# A minibinder against the Dok-7 PTB domain

Target, the IRS-type PTB domain of human Dok-7: RYALGEVHRFHVTVAPGTKLESGPATLHLCNDVLVLARDIPPAVTGQWKLSDLRRYGAVPSGFIFEGGTRCGYWAGVFFLSSAEGEQISFLFDCIVRGISPTKGPF

Starting binder, 90 residues: MLSEEEVKEIIRRAAERAKEIWEEQGGKVWIIEVELDVDEGLRLEAYAVRLSEDTDDFVLLADIVDRESGEVLALYIWAVQGDELRYYQN

Here is the predicted structure of the unmutated complex.
């Protein structure tokens, strides 16, 4: 099991209207795994593989993603309010393309 | 074959449909589904996702689908802010 990749964390607010608990949360990005954890009380509330997402992107005021059928229970659309939506999207793009986000352009 | 202008027109129609649905429901539902039959044997199937309680801004997560086969031909993310449409790369 590879656990060394919890390098990137983003504070987000989970939007209501989905099966996710709304409110303050931390998005963890470790290799190709996305983990959402609510802040209070701390608990993992969702987990996805980037390769199982149908689409994602930075949007006004945050970041949006959609889990495909391979996500099982976590299929569906999710919006995370954040000032860092573009940075999140950049890291997703780097990982999907196999590019190190810390090395810069190649 | 759909041109950039044709896609944008389909998205504009979907955005107007989403606004109609939200008006009918009182505007409190955060995620709605939109479907449109379009010319050339295609259908748009989309989620419209509100971004805030305080604005009417939303995002369309749209599939362009072959109406007969059900095959998804294209995926889009578009933001709708007032009358402005903005494409977001997947």
């Amino acid at each position: 099991r590879y656990a060394l990749g919890e390098v990137h964390r983003f504070h987000v607010t989970v939007a209501p209207g989905t099966k996710l608990e709304s409110g303050p949360a931390t998005l963890h990005l470790c290799n190709d795994v996305l983990v959402l954890a609510r802040d209070i009380p701390p608990a993992v509330t969702g987990q996805w593989k980037l390769s199982d997402l149908r689409r994602y992107g930075a949007v006004p005021s945050g970041f949006i993603f959609e889990g495909g059928t391979r996500c099982g229970y976590w299929a569906g659309v999710f919006f995370l309010s954040s000032a860092e939506g573009e940075q999140i999207s950049f890291l997703f793009d780097c990982i999907v393309r196999g590019i190190s986000p810390t090395k810069g352009p190649f | 074959m759909l041109s950039e202008e044709e896609v944008k027109e389909i998205i504009r129609r979907a955005a107007e449909r989403a606004k109609e649905i939200w008006e009918e429901q009182g505007g409190k539902v955060w995620i709605i589904e939109v479907e449109l039959d379009v010319d050339e044997g295609l259908r748009l199937e989309a989620y419209a996702v509100r971004l805030s309680e305080d604005t009417d801004d939303f995002v369309l997560l749209a599939d362009i689908v072959d109406r007969e086969s059900g095959e998804v031909l294209a995926l889009y993310i578009w933001a709708v802010q007032g009358d402005e449409l903005r494409y977001y790369q997947n």

The site lay mainly on the target's strands. It offered a basic pair, R54 and R55, beside a nonpolar surface formed by V59, P60, I64, V77 and F79. The binder covered it with strands 2 to 4 and nearby loops. Binder D63 formed salt bridges with both arginines, and the backbones of binder A62 and Y76 hydrogen-bonded to target R55.

Every structure and effect on binding described here was computed, not measured. Each trial made one swap in the best design up to that point, called the parent sequence.

## The binder's sheet

Trial 1 made R50K in strand 2, where the arginine had only grazed target F79. The variant was predicted to bind far less avidly than the parent sequence and was dropped. It could not be placed reliably on the target, and so faint an original contact did not explain the loss.

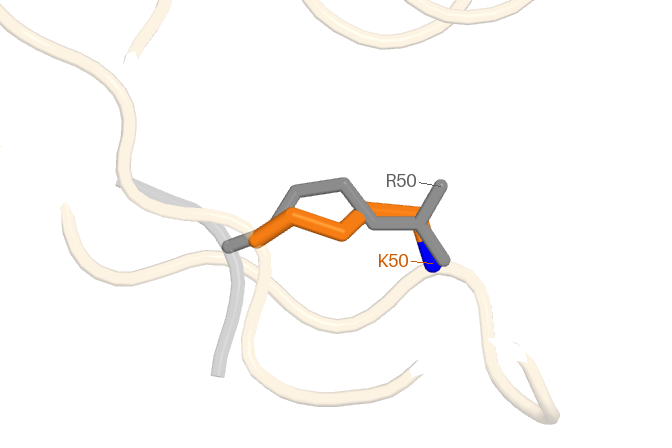
R50K, with the old side chain gray and the new one orange; target residues, otherwise blue, are too distant to be drawn. In every panel, a dashed line is a polar contact in that particular model; some don't hold up in repeat predictions, and the text doesn't count them.

Trial 2 made L75S in strand 4, where leucine had rested against target R54 and R55. Binding was expected to be far looser, so leucine stayed. Serine hydrogen-bonded to target R54, but binder I77 lost its contacts with target Y56 and I64. So short a side chain may have let the strand settle differently.

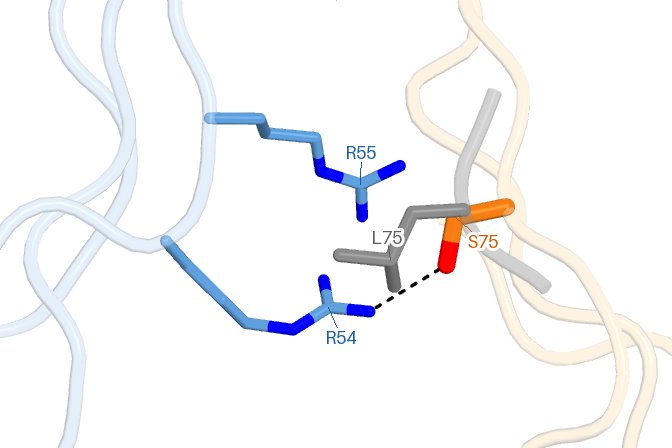
L75S beside target R54 and R55.

Trial 3 made V59A in strand 3, where the binder's valine had touched target V59 and I64. The swap slightly boosted predicted binding and entered the parent sequence. Alanine scarcely reached target I64, while binder L51 gained contact with target V59. A smaller residue perhaps let the neighboring loop sit closer.

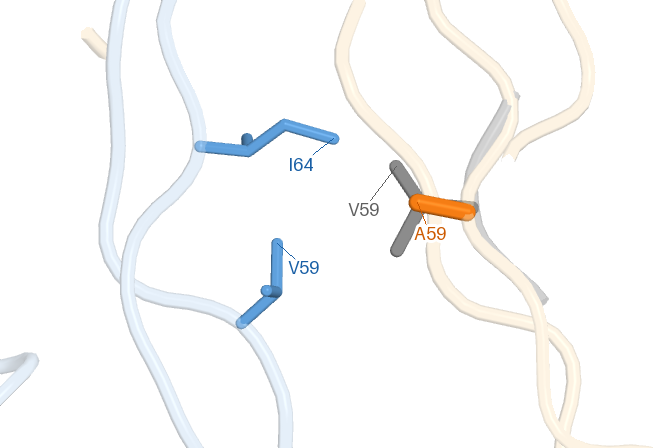
Binder V59A beside target V59 and I64.

Trial 4 made L75M, replacing a leucine that now only brushed target R54 and R55. Set against the parent sequence, its modelled binding was indistinguishable, and it was not kept. Methionine touched the arginines just as lightly, probably serving as a similar nonpolar filler.

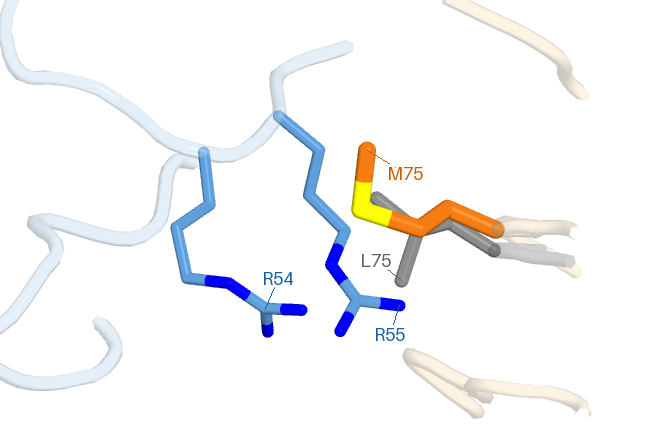
L75M with target R54 and R55.

Trial 5 made Q81E in strand 4, where glutamine had lain against target P60. With glutamate in place, the binder was predicted to underperform the parent sequence, which was retained. The proline contact survived, but binder L51 lost target V59, and binder Y88 shifted from target V59 and P60 toward G57 and S89. A charge may have been unwelcome beside this nonpolar patch.

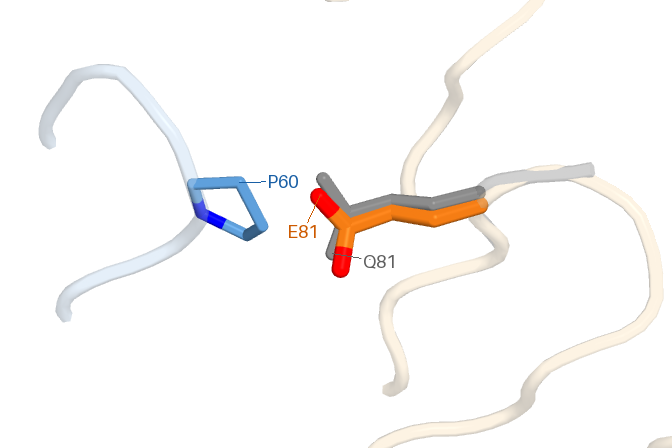
Q81E next to target P60.

Trial 6 made L61E in strand 3, where leucine had spanned target R55, I64 and V77. The variant was expected to bind far less avidly and was discarded. Glutamate formed a salt bridge with target R55, but gave up I64 and V77 and approached the target's acidic E66. Lost nonpolar packing and charge repulsion probably outweighed the new ion pair.

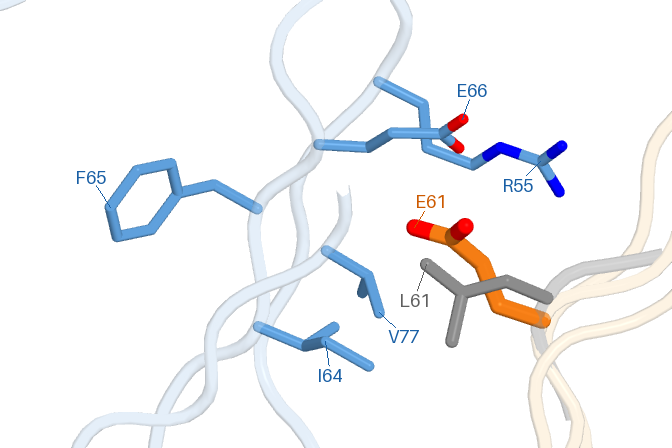
L61E among target R55, I64, F65, E66 and V77.

## The C-terminal loop

Trial 7 made N90Q, where asparagine had touched target R55 and Y56 and hydrogen-bonded to the latter's backbone. Computed binding was on par with the parent sequence, so asparagine stayed. Glutamine kept only the arginine contact, suggesting that the terminal hydrogen bond was worth little.

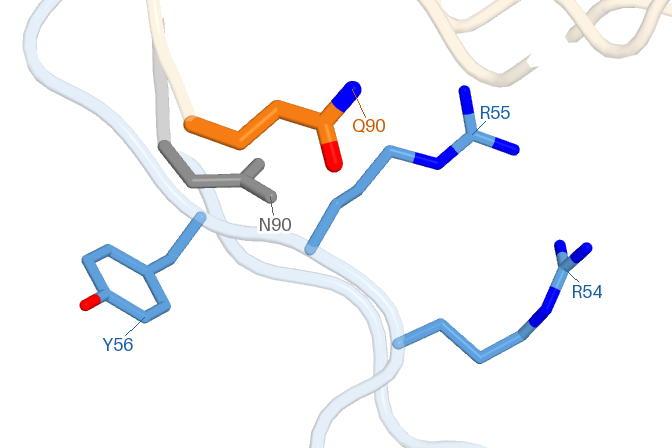
N90Q near target R54, R55 and Y56.

Trial 8 made Y88V, where tyrosine had covered target A58, V59 and P60. The swap strengthened predicted binding and was carried forward. Valine sat against target G57, and binder N90 lost contact with target R55. A compact side chain may have fitted this stretch better than a bulky ring, although the contacts alone did not explain the gain.

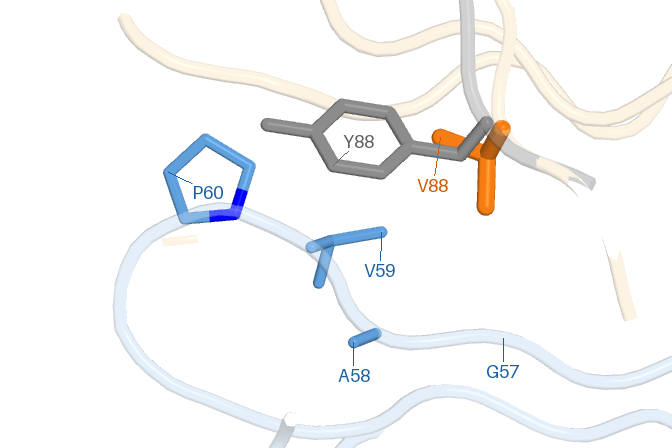
Y88V alongside target G57, A58, V59 and P60.

## Strands 3 and 4 and the chain ends

Trial 9 made L75K, where leucine had skimmed target R54 and R55. Compared with the parent sequence, predicted binding was much the same, and the swap was set aside. Lysine lay against target R54 and hydrogen-bonded to its backbone, gains possibly cancelled by bringing positive charges together.

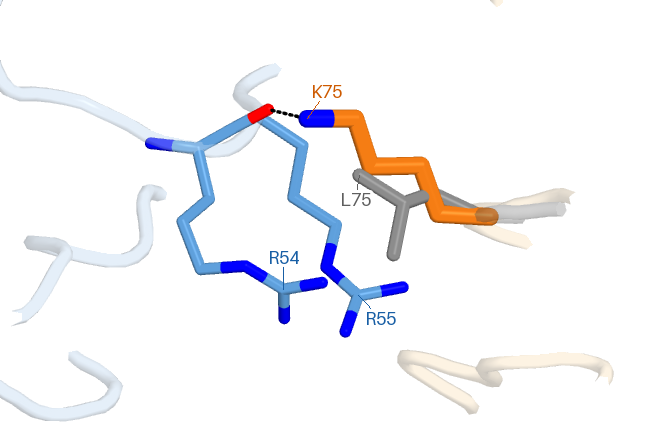
L75K beside target R54 and R55.

Trial 10 made A59K, where alanine had made glancing contact with target V59 and I64. With lysine in place, modelled binding fell far short of the parent sequence, so alanine remained. No dependable bound structure emerged. This nonpolar spot probably could not accommodate a long, charged side chain, in keeping with alanine's slight edge over valine.

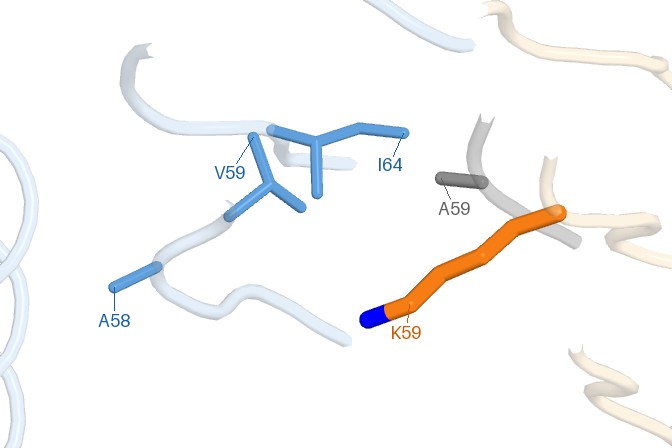
Binder A59K with target A58, V59 and I64.

Trial 11 made M1G at the N-terminus, where methionine had no lasting contact with the target. The variant was predicted to bind slightly more avidly and became the parent sequence. Glycine made no lasting contact either, leaving the small gain unexplained.

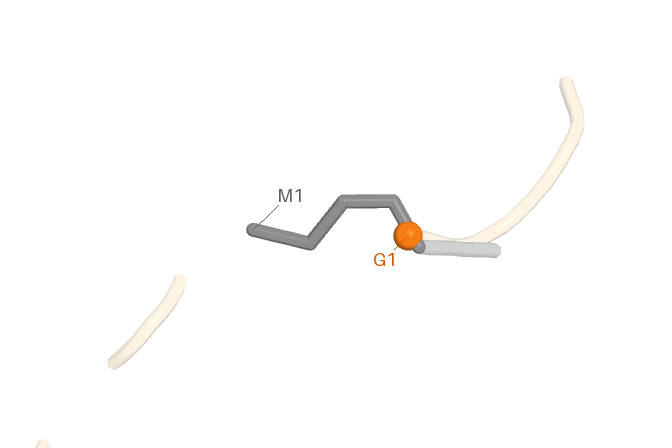
M1G, with no target residue near enough to be drawn.

Trial 12 made N90Q again, in a parent sequence whose asparagine no longer touched the target consistently. Expected binding was about level, and the swap was not adopted. Glutamine reached target R55 and Y56 and hydrogen-bonded to the latter's backbone. Pinning down a mobile chain end may have cost as much as those contacts returned.

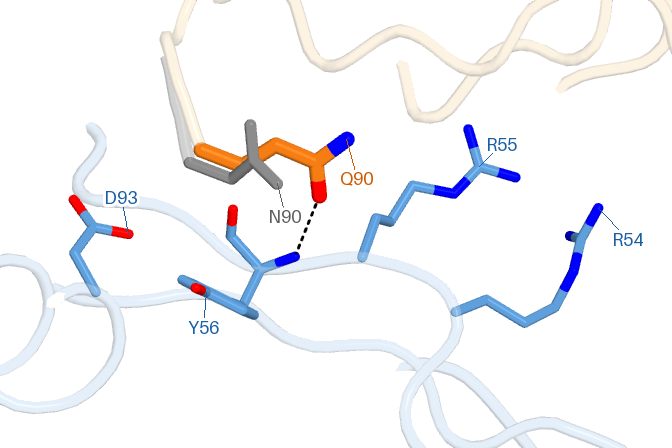
N90Q near target R54, R55, Y56 and D93.

## Around the target's arginines

Trial 13 made L61M, where leucine had nestled against target R55, I64 and V77. The swap left predicted binding essentially unaltered and was not kept. Methionine touched the same residues. Taken with L61E, this suggested that nonpolar bulk mattered more here than exact shape.

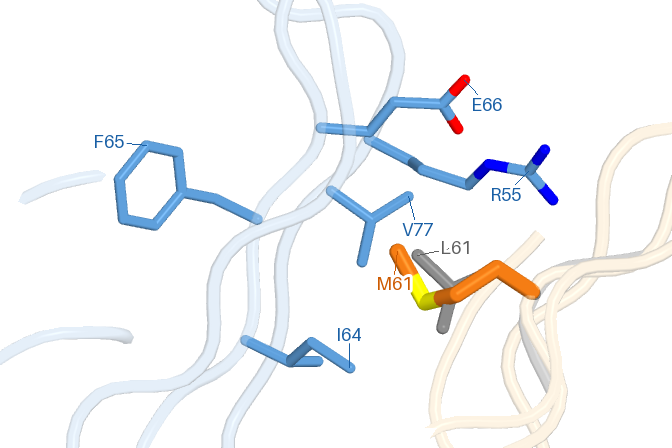
L61M among target R55, I64, F65, E66 and V77.

Trial 14 made L75E, where leucine had leaned on target R54. Set against the parent sequence, computed binding was comparable, and leucine stayed. Glutamate formed a salt bridge with that arginine, perhaps repaying only the cost of shedding water. Since leucine, methionine, lysine and glutamate all served, length seemed more important than charge, though serine had been tried in an earlier parent sequence.

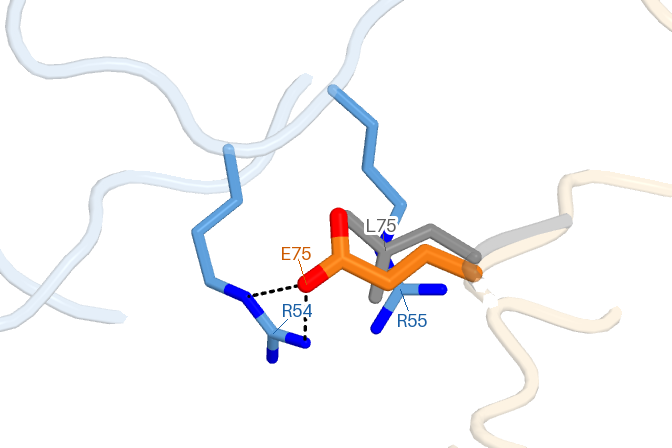
L75E with target R54 and R55.

Trial 15 made A62E in strand 3, where alanine's backbone had hydrogen-bonded to target R55. With glutamate in place, the binder was predicted to match the parent sequence, which was retained. The bond persisted, presumably because it did not depend on the side chain.

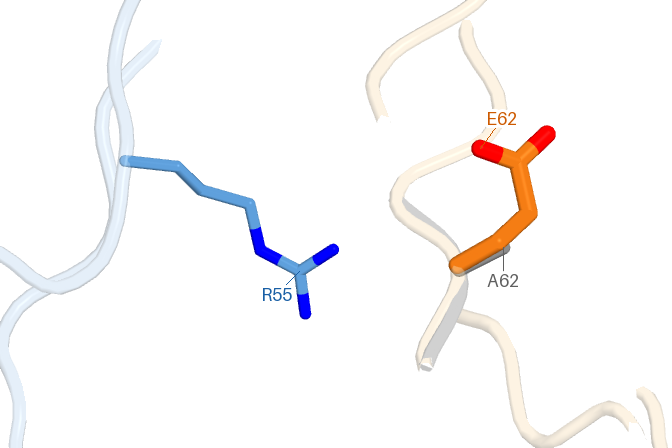
A62E next to target R55.

## Strand 2 and the following loop

Trial 16 made L51K in the loop, where leucine had pressed against target V59, P60 and F79. The variant was expected to bind far less avidly and was dropped. Lysine touched target S61 and F79 but left V59 and P60. Its charged tip probably avoided burial, sacrificing leucine's fit against the nonpolar patch.

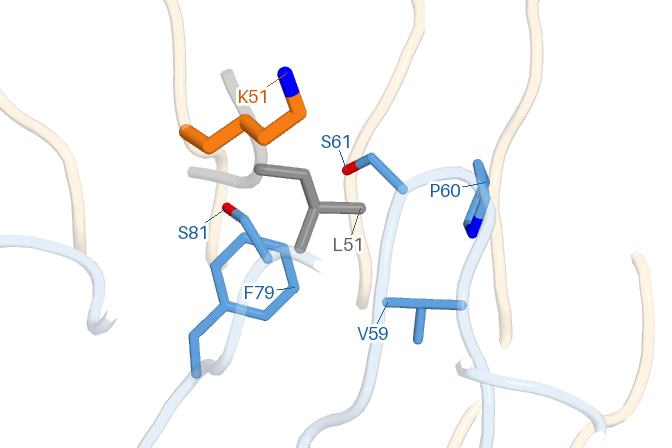
L51K among target V59, P60, S61, F79 and S81.

Trial 17 made Y47Q in strand 2, where tyrosine had rested on target V77. Modelled binding was on par with the parent sequence, so tyrosine stayed. Glutamine hardly reached that valine, while binder L75 and N90 gained contact with target R55. Either the ring contributed little or the new contacts compensated.

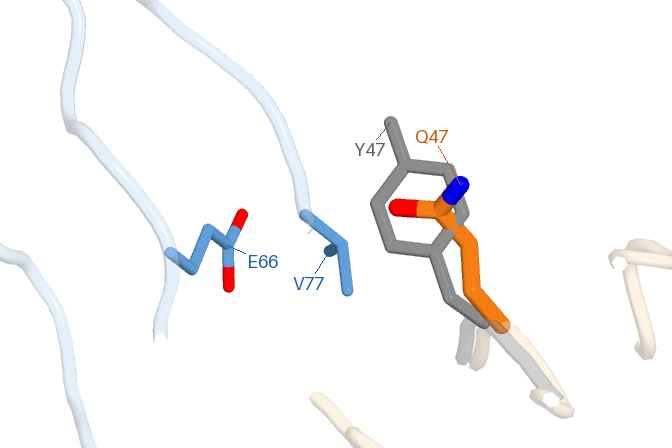
Y47Q beside target E66 and V77.

Trial 18 made D57I in the loop, where aspartate had just brushed target P60. The swap did not appreciably alter predicted binding and was not adopted. Isoleucine found no stable partner on the target, so its added nonpolar surface probably went unused.

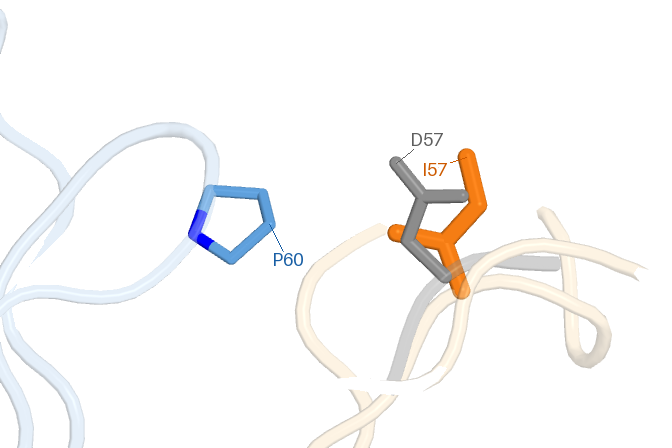
D57I near target P60.

## The interface as a whole

The best design carried M1G, V59A and Y88V. It was predicted to bind far better than the starting binder, and its interface was modelled with confidence.

Final sequence: GLSEEEVKEIIRRAAERAKEIWEEQGGKVWIIEVELDVDEGLRLEAYAVRLSEDTDDFALLADIVDRESGEVLALYIWAVQGDELRYVQN

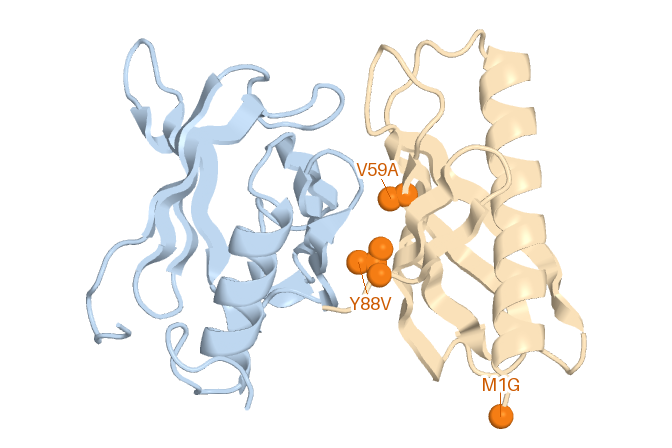
The final complex, with the target pale blue, the binder pale orange and the side chains that differ from the start as orange spheres.

The predictions favored sizable nonpolar side chains at binder position 51, over target V59, P60 and F79, and position 61, against target R55, I64 and V77. Leucine suited both, and methionine also served at 61. Binder V49, I77 and A79 extended this packing, while binder D63 paired with target R54 and R55, although none of these was varied. The binder's backbone at 62 and 76 also held target R55.

Around that core, the predictions favored a small alanine at binder position 59, a compact valine at 88, neutral glutamine over glutamate at 81, and something longer than serine at 75. Binder positions 47, 57, 62 and 90 tolerated the swaps tried. The main thing to avoid was charge against the target's nonpolar surface, as with lysine at binder position 51 or 59, or glutamate at 61, even when it brought a salt bridge.